Q: The target is a response regulator receiver protein from Cyanophyceae.

Target sequence: MNKILIAEDEVRIATFIEKGLRKNGFLTAVASDGKQALQMASNKEFTLLLLDLGLPIKDGWSVLQELRSQDKVLPIILLTAMNDERHCTIAFNLGANAYVNKPFRFSDLLEKINLYLENT

Starting binder sequence: MVLSGEQFVDIVALLMENPKYKELVQFLLDYFRENRGRIPLSRRQIRILRRFFRRNGKLREFRRILRQ

Structure prediction before any mutation:
């Protein structure tokens, strides 16, 4: 059974994702800031990270960089309110696997998640 | 001055609007990969970036990023 780490500081968004994923057979955990996200994602128990770029304490860009500097191959899907091709290009350059804009439909997020879990 | 990852990425994205700065963009992305979450820029580096953005009519956007 796959366990997904949700790094998101907005409780309503984190709960929305968590409930949807649990309904679809996933285990979940929530990190509410970037320091917690980095600490939790460094453990081997997660098969995918959903990473909000606007996290407090340590932003999602910094979390992404640090995880990839640790040779972590964990699939990372970024969540962001930024709707900008240039930021998307930067995200992929820094090692993100996918980029999902807020607001999003849960079905679209789930499709992306399943794509990257099938490839691992 | 020490930038957040978000501020740094926003600056790089702003430079990407002009393809002539492609090599500078790549240098800055390499620099980010080598630093852990907080990105020190010297006063000289800030002045260089300010000059670039003034030349391209983006000084207001650059200043906004530095204040966020």
């Amino acid at each position: 059974m796959n366990k997904i780490l949700i790094a998101e500081d907005e409780v309503r968004i984190a709960t929305f994702i968590e409930k949807g994923l649990r309904k679809n057979g996933f285990l979940t955990a929530v990190a509410s800031d970037g320091k917690q996200a980095l600490q939790m994602a460094s453990n081997k128990e997660f098969t995918l990270l959903l990473l909000d770029l606007g996290l407090p304490i340590k932003d999602g860009w910094s979390v992404l960089q640090e995880l990839r500097s640790q040779d972590k191959v964990l699939p990372i899907i970024l969540l962001t309110a930024m709707n900008d091709e240039r930021h998307c290009t930067i995200a992929f350059n820094l090692g993100a696997n996918a980029y999902v804009n807020k607001p999003f439909r849960f079905s679209d997020l789930l499709e992306k998640i399943n794509l990257y879990l099938e490839n691992t | 001055m020490v930038l957040s990852g978000e501020q740094f990425v926003d600056i790089v994205a702003l430079l990407m609007e002009n393809p002539k700065y492609k090599e500078l963009v790549q240098f800055l992305l390499d620099y980010f990969r080598e630093n852990r979450g907080r990105i020190p820029l010297s006063r000289r580096q800030i002045r260089i970036l300010r000059r670039f953005f003034r030349r391209n009519g983006k000084l207001r956007e650059f200043r906004r990023i530095l204040r966020q």

A: All structures and binding outcomes discussed here are computed predictions, not measurements.

Q: Might the binder's E6L/V9A variant be expected to bind the target more poorly?

A: No; predicted binding is similar. In the binder's first helix, L6 keeps the backbone hydrogen bond to target D59 and the packing against target W61, and adds packing against D59. The smaller A9 still meets W61 but no longer reaches target I90. Gain and loss may cancel. The starting design remains the parent, the best so far, on which replacements are made.

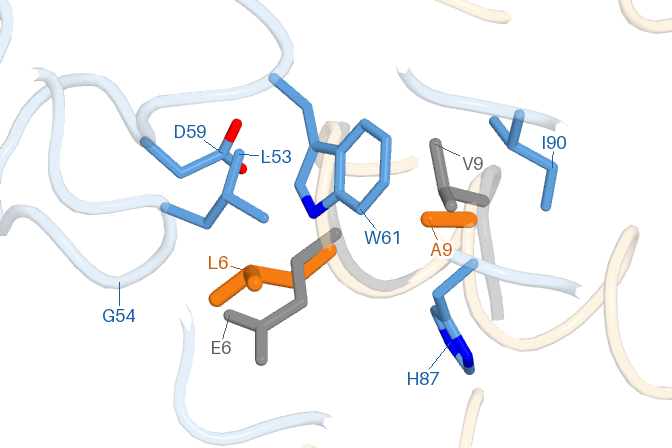
E6L/V9A is shown near target D59, W61 and I90, with old side chains gray, new ones orange and target residues blue. Each close-up shows one of several predicted models, with close polar atoms joined by dashes; only those that persist from model to model count as bonds in the text.

Q: Can E6Q be regarded as beneficial for engagement of the target?

A: Yes, it is predicted to be beneficial. Q6 retains the contacts of E6 and adds a hydrogen bond to target W61. A neutral amide also removes a negative charge near the target's acidic D59, so either effect could contribute. This candidate becomes the parent.

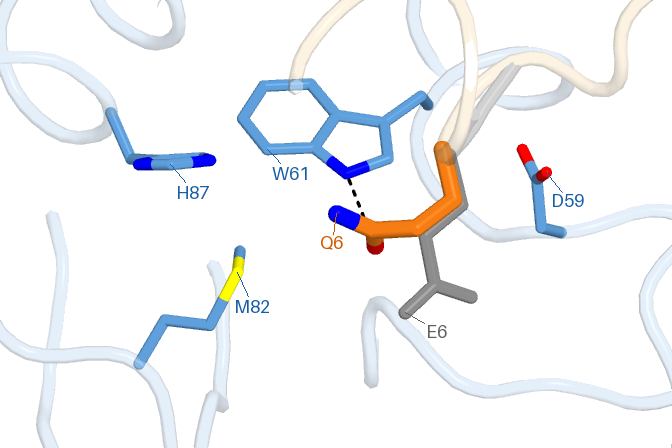
E6Q is shown with target D59, W61, M82 and H87.

Q: True or false: the F27E/E34R variant binds less tightly than the parent.

A: False; it is modelled to bind more tightly. Both positions lie in the binder's second helix, and neither touches the target consistently before or after, so the contacts do not explain the gain. Both replacements are carried forward.

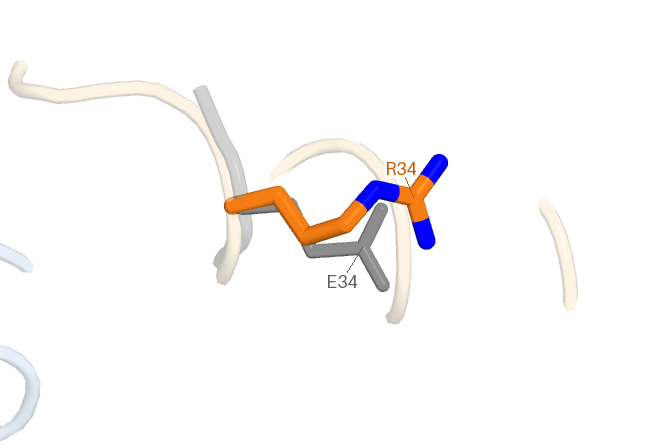
E34R is shown, with no target residue near enough to draw.

Q: Might Q26M be expected to weaken binding?

A: No; binding is expected to be similar. Glutamine and methionine alike only graze target N93 from this second-helix position. Elsewhere, binder G37 loses its backbone hydrogen bond to target S62 at no evident cost. The parent stays.

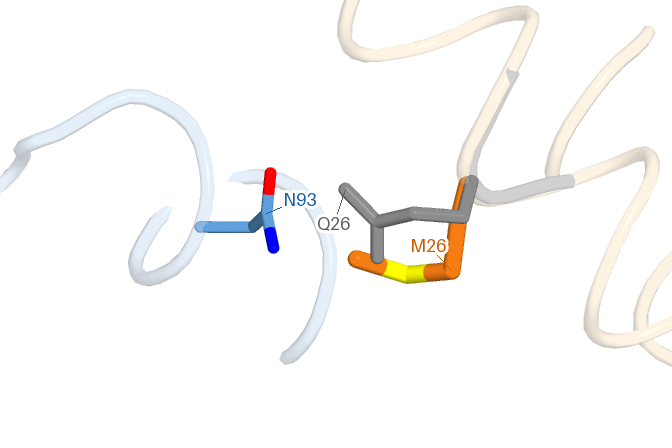
Q26M is shown beside target N93.

Q: Can A13V/E17R be regarded as helpful?

A: No, the pair is predicted to be detrimental. In the first helix, E17 packs against target R86 and forms a salt bridge with it, whereas R17 brings a like charge close. V13 packs against target R86 and H87 but lacks alanine's backbone hydrogen bond to R86. Repulsion is a plausible cause, although the two replacements are not separated. Neither is kept.

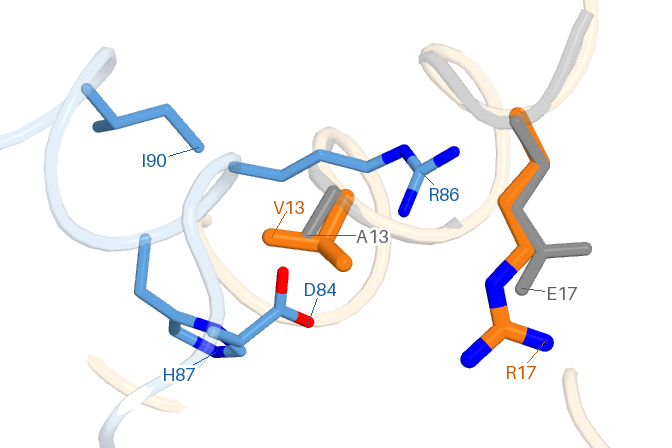
A13V/E17R is shown with target D84, R86, H87 and I90.

Q: True or false: V12Y/E17D loosens binding relative to the parent.

A: True; computed binding is far weaker. In the first helix, Y12 still rests on target I90, and D17 preserves the salt bridge to target R86. Elsewhere, binder V9 and R33 gain some packing, but binder F32 leaves target W61, and hydrogen bonds from binder R33 to target N93 and from binder G37 to target Q65 disappear. The bulky tyrosine may shift how the binder sits, though the shorter aspartate could contribute. The candidate is dropped.

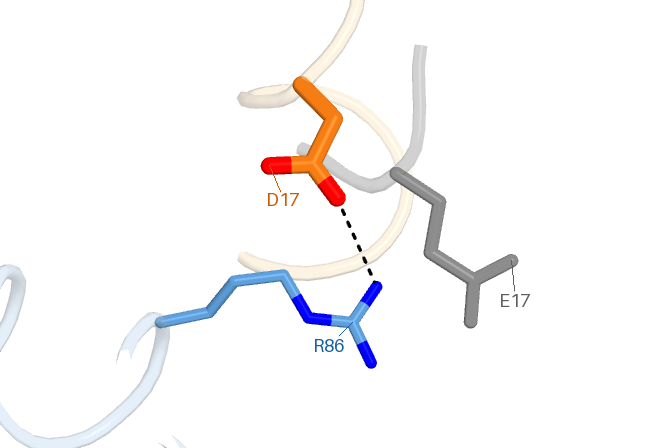
E17D is shown beside target R86.

Q: Might the F32R variant be expected to bind more poorly?

A: Yes, much poorer binding is expected. From the second helix, F32 lies against target W61, Q65 and L94. With arginine there, the binder has no reliably predicted placement. This largely nonpolar patch probably suits an aromatic ring much better than a charged group, which is costly to remove from water. F32 stays.

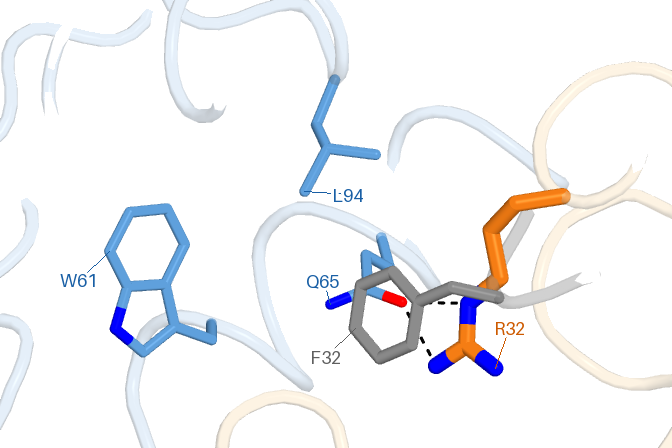
F32R is shown with target W61, Q65 and L94.

Q: Can R36H be considered an advantage for engaging the target?

A: No, it is inconsequential in the prediction. The binder's loop residue R36 leans on target E66, while H36 only brushes target Q65 and E66. That packing therefore appears to contribute little. The parent is unchanged.

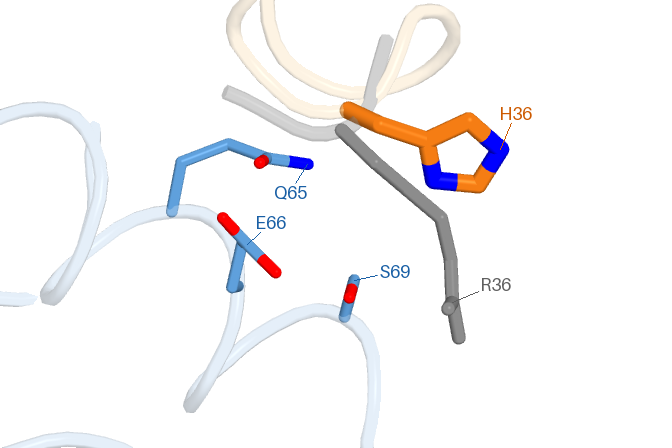
R36H is shown with target Q65, E66 and S69.

Q: True or false: the D10A/M16R/E17Q candidate binds less tightly than the parent.

A: True, and by a large predicted margin. In the parent's first helix, D10 hydrogen-bonds to target H87, M16 lies across target R86, T89 and I90, and E17 pairs with R86. The candidate cannot be placed with confidence, so its contacts are unknown. Removing two acids while adding a positive charge near R86 is plausibly unfavorable, but no single replacement can be blamed. None is kept.

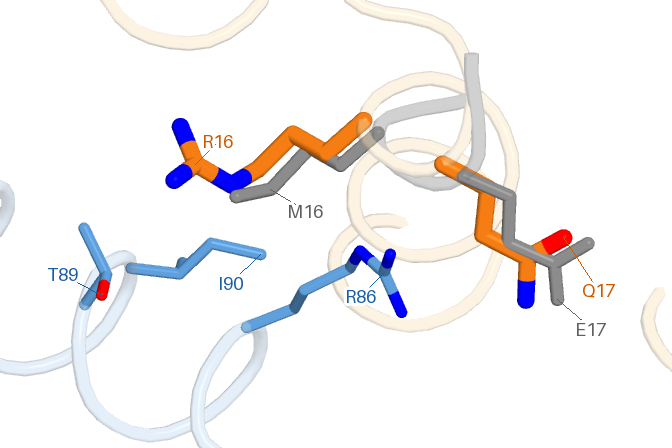
M16R/E17Q is shown with target R86, T89 and I90.

Q: Might V9E/R33W/R38G be expected to give poorer binding?

A: Yes, far poorer binding is predicted. In the parent, V9 nestles against target W61 and I90, R33 in the second helix hydrogen-bonds to target Q65 and N93, and R38 has no lasting contact. No dependable bound arrangement emerges for the candidate. A charge against nonpolar side chains and the loss of arginine's hydrogen-bonding reach at position 33 are both possible causes. The parent stands.

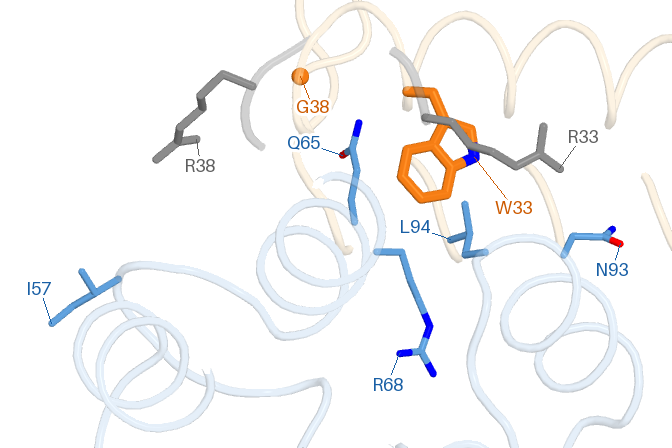
R33W/R38G is shown with target Q65, R68, N93 and L94.

Q: Can N35A/E61R be regarded as beneficial?

A: Yes, the pair is computed to help. In a binder loop, A35 keeps the hydrogen bond that N35 makes to target Q65, since it uses the backbone. Binder position 61, in the fourth helix, has no steady contact either way. Binder F32 gains a backbone hydrogen bond to Q65, while binder G37 loses its own to target S62. The loop may settle more favorably, but neither replacement is isolated. Both enter the parent.

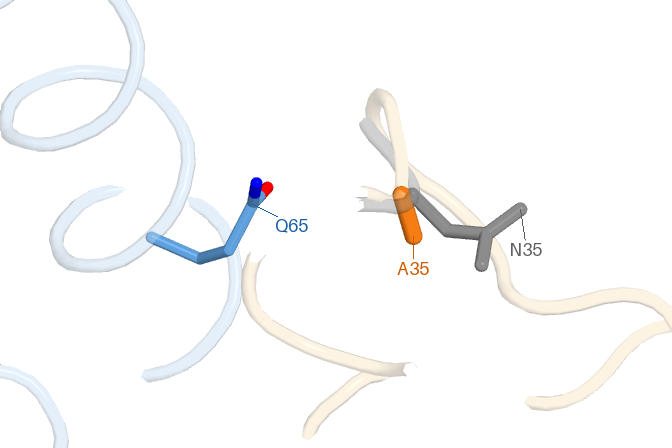
N35A is shown beside target Q65.

Q: True or false: F8I/Q26N/N56D makes binding less tight than the parent's.

A: False; tighter binding is predicted. Binder positions 8 and 56, in the first and third helices, make no consistent target contact before or after, and N26 gives up a glancing touch on target N93. Binder R33 even loses its hydrogen bond to the N93 backbone. The contacts leave the improvement unexplained. This candidate becomes the parent.

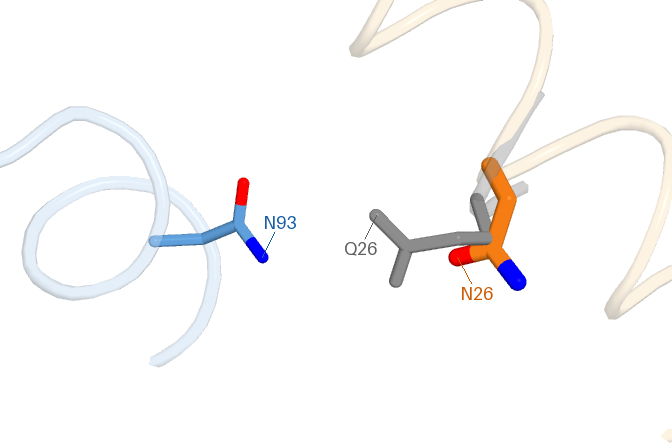
Q26N is shown beside target N93.

Q: Might the M16E/D30A variant be expected to bind more poorly?

A: Yes, it is expected to bind much more poorly. M16 covers target R86, T89 and I90, whereas E16 scarcely reaches R86 and I90. Binder position 30, in the second helix, has no stable contact in either form. Lost nonpolar packing is the likelier explanation, and an opposite charge near R86 apparently does not make up for it, though D30A may play a part. Both are discarded.

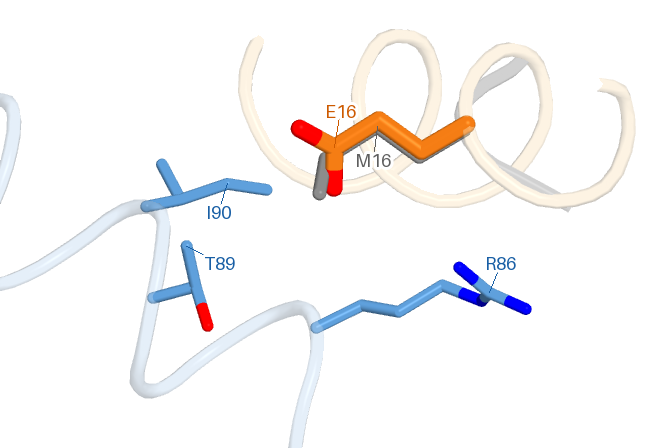
M16E is shown with target R86, T89 and I90.

Q: Can E17G be regarded as favorable for engagement?

A: No, it is modelled as detrimental. In this parent, E17 packs against target R86 without the earlier salt bridge. Glycine hardly touches R86, and a regained backbone hydrogen bond from binder A13 to R86 does not appear to compensate. Glycine's flexibility may also destabilize the helix. E17 is retained.

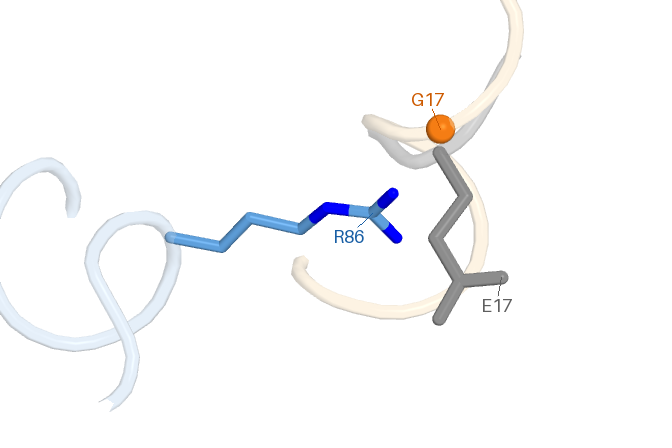
E17G is shown beside target R86.

Q: True or false: the S4T/L41F variant binds less tightly than the parent.

A: False; predicted binding is roughly equal. At binder loop position 4, threonine skims target D59 just as serine does. Position 41, on a binder strand, has no persistent target contact with either side chain. The interface is essentially unaltered, and the parent stays.

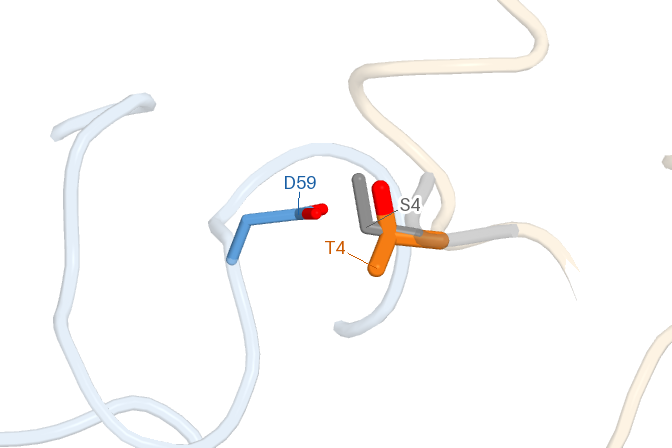
S4T is shown beside target D59.

Q: Might Q6I/V9F/F32M be expected to weaken binding?

A: Yes, a large loss is expected. The parent's Q6, V9 and F32 all press against target W61, and with all of them replaced, the binder's placement is uncertain. Isoleucine cannot make glutamine's side-chain hydrogen bond, phenylalanine may crowd valine's space, and methionine lacks a rigid ring. Any of these could matter, and the candidate is set aside.

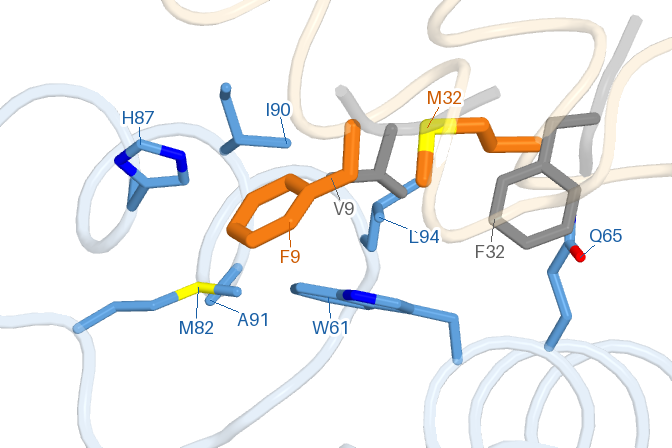
V9F/F32M is shown with target W61, Q65, H87, I90 and L94.

Q: Which design comes out best overall?

A: The one carrying E6Q/F8I/Q26N/F27E/E34R/N35A/N56D/E61R. It is predicted to bind far better than the start, with a confidently modelled interface.

Its sequence: MVLSGQQIVDIVALLMENPKYKELVNELLDYFRRARGRIPLSRRQIRILRRFFRRDGKLRRFRRILRQ

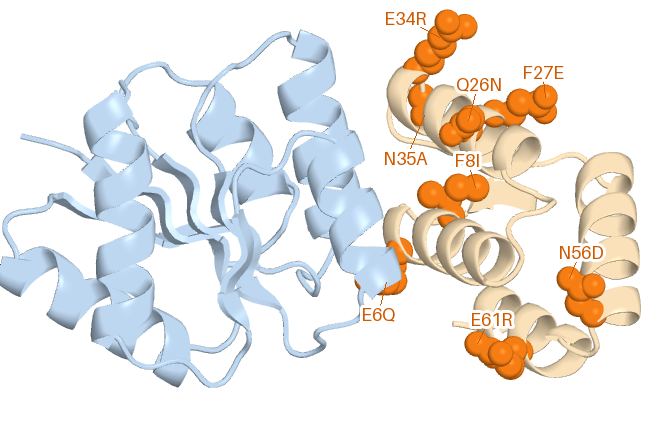
The final complex is shown with the target pale blue, the binder pale orange and side chains that differ from the start as orange spheres.

Q: What does this target want from a binder?

A: The predictions favor two helices laying nonpolar side chains over target W61, I90 and L94: compact ones at binder positions 9 and 12, methionine at 16 and phenylalanine at 32. Around these, they favor a neutral Q6 that hydrogen-bonds to target W61, and E17 against target R86. Binder D10 bonds to target H87, binder R33 to target N93, and the binder backbone at 32, 33 and 35 to target Q65. Single replacements support the choices at 6, 17 and 32; the others rest on contacts and combined changes. Some gains involve positions off the interface and remain unexplained.

The predictions disfavor arginine at 32 and glycine at 17. With less certainty about the individual cause, they also argue against charge at 9 or 16, a positive side chain facing target R86, and large aromatic rings at 9, 12 or 33.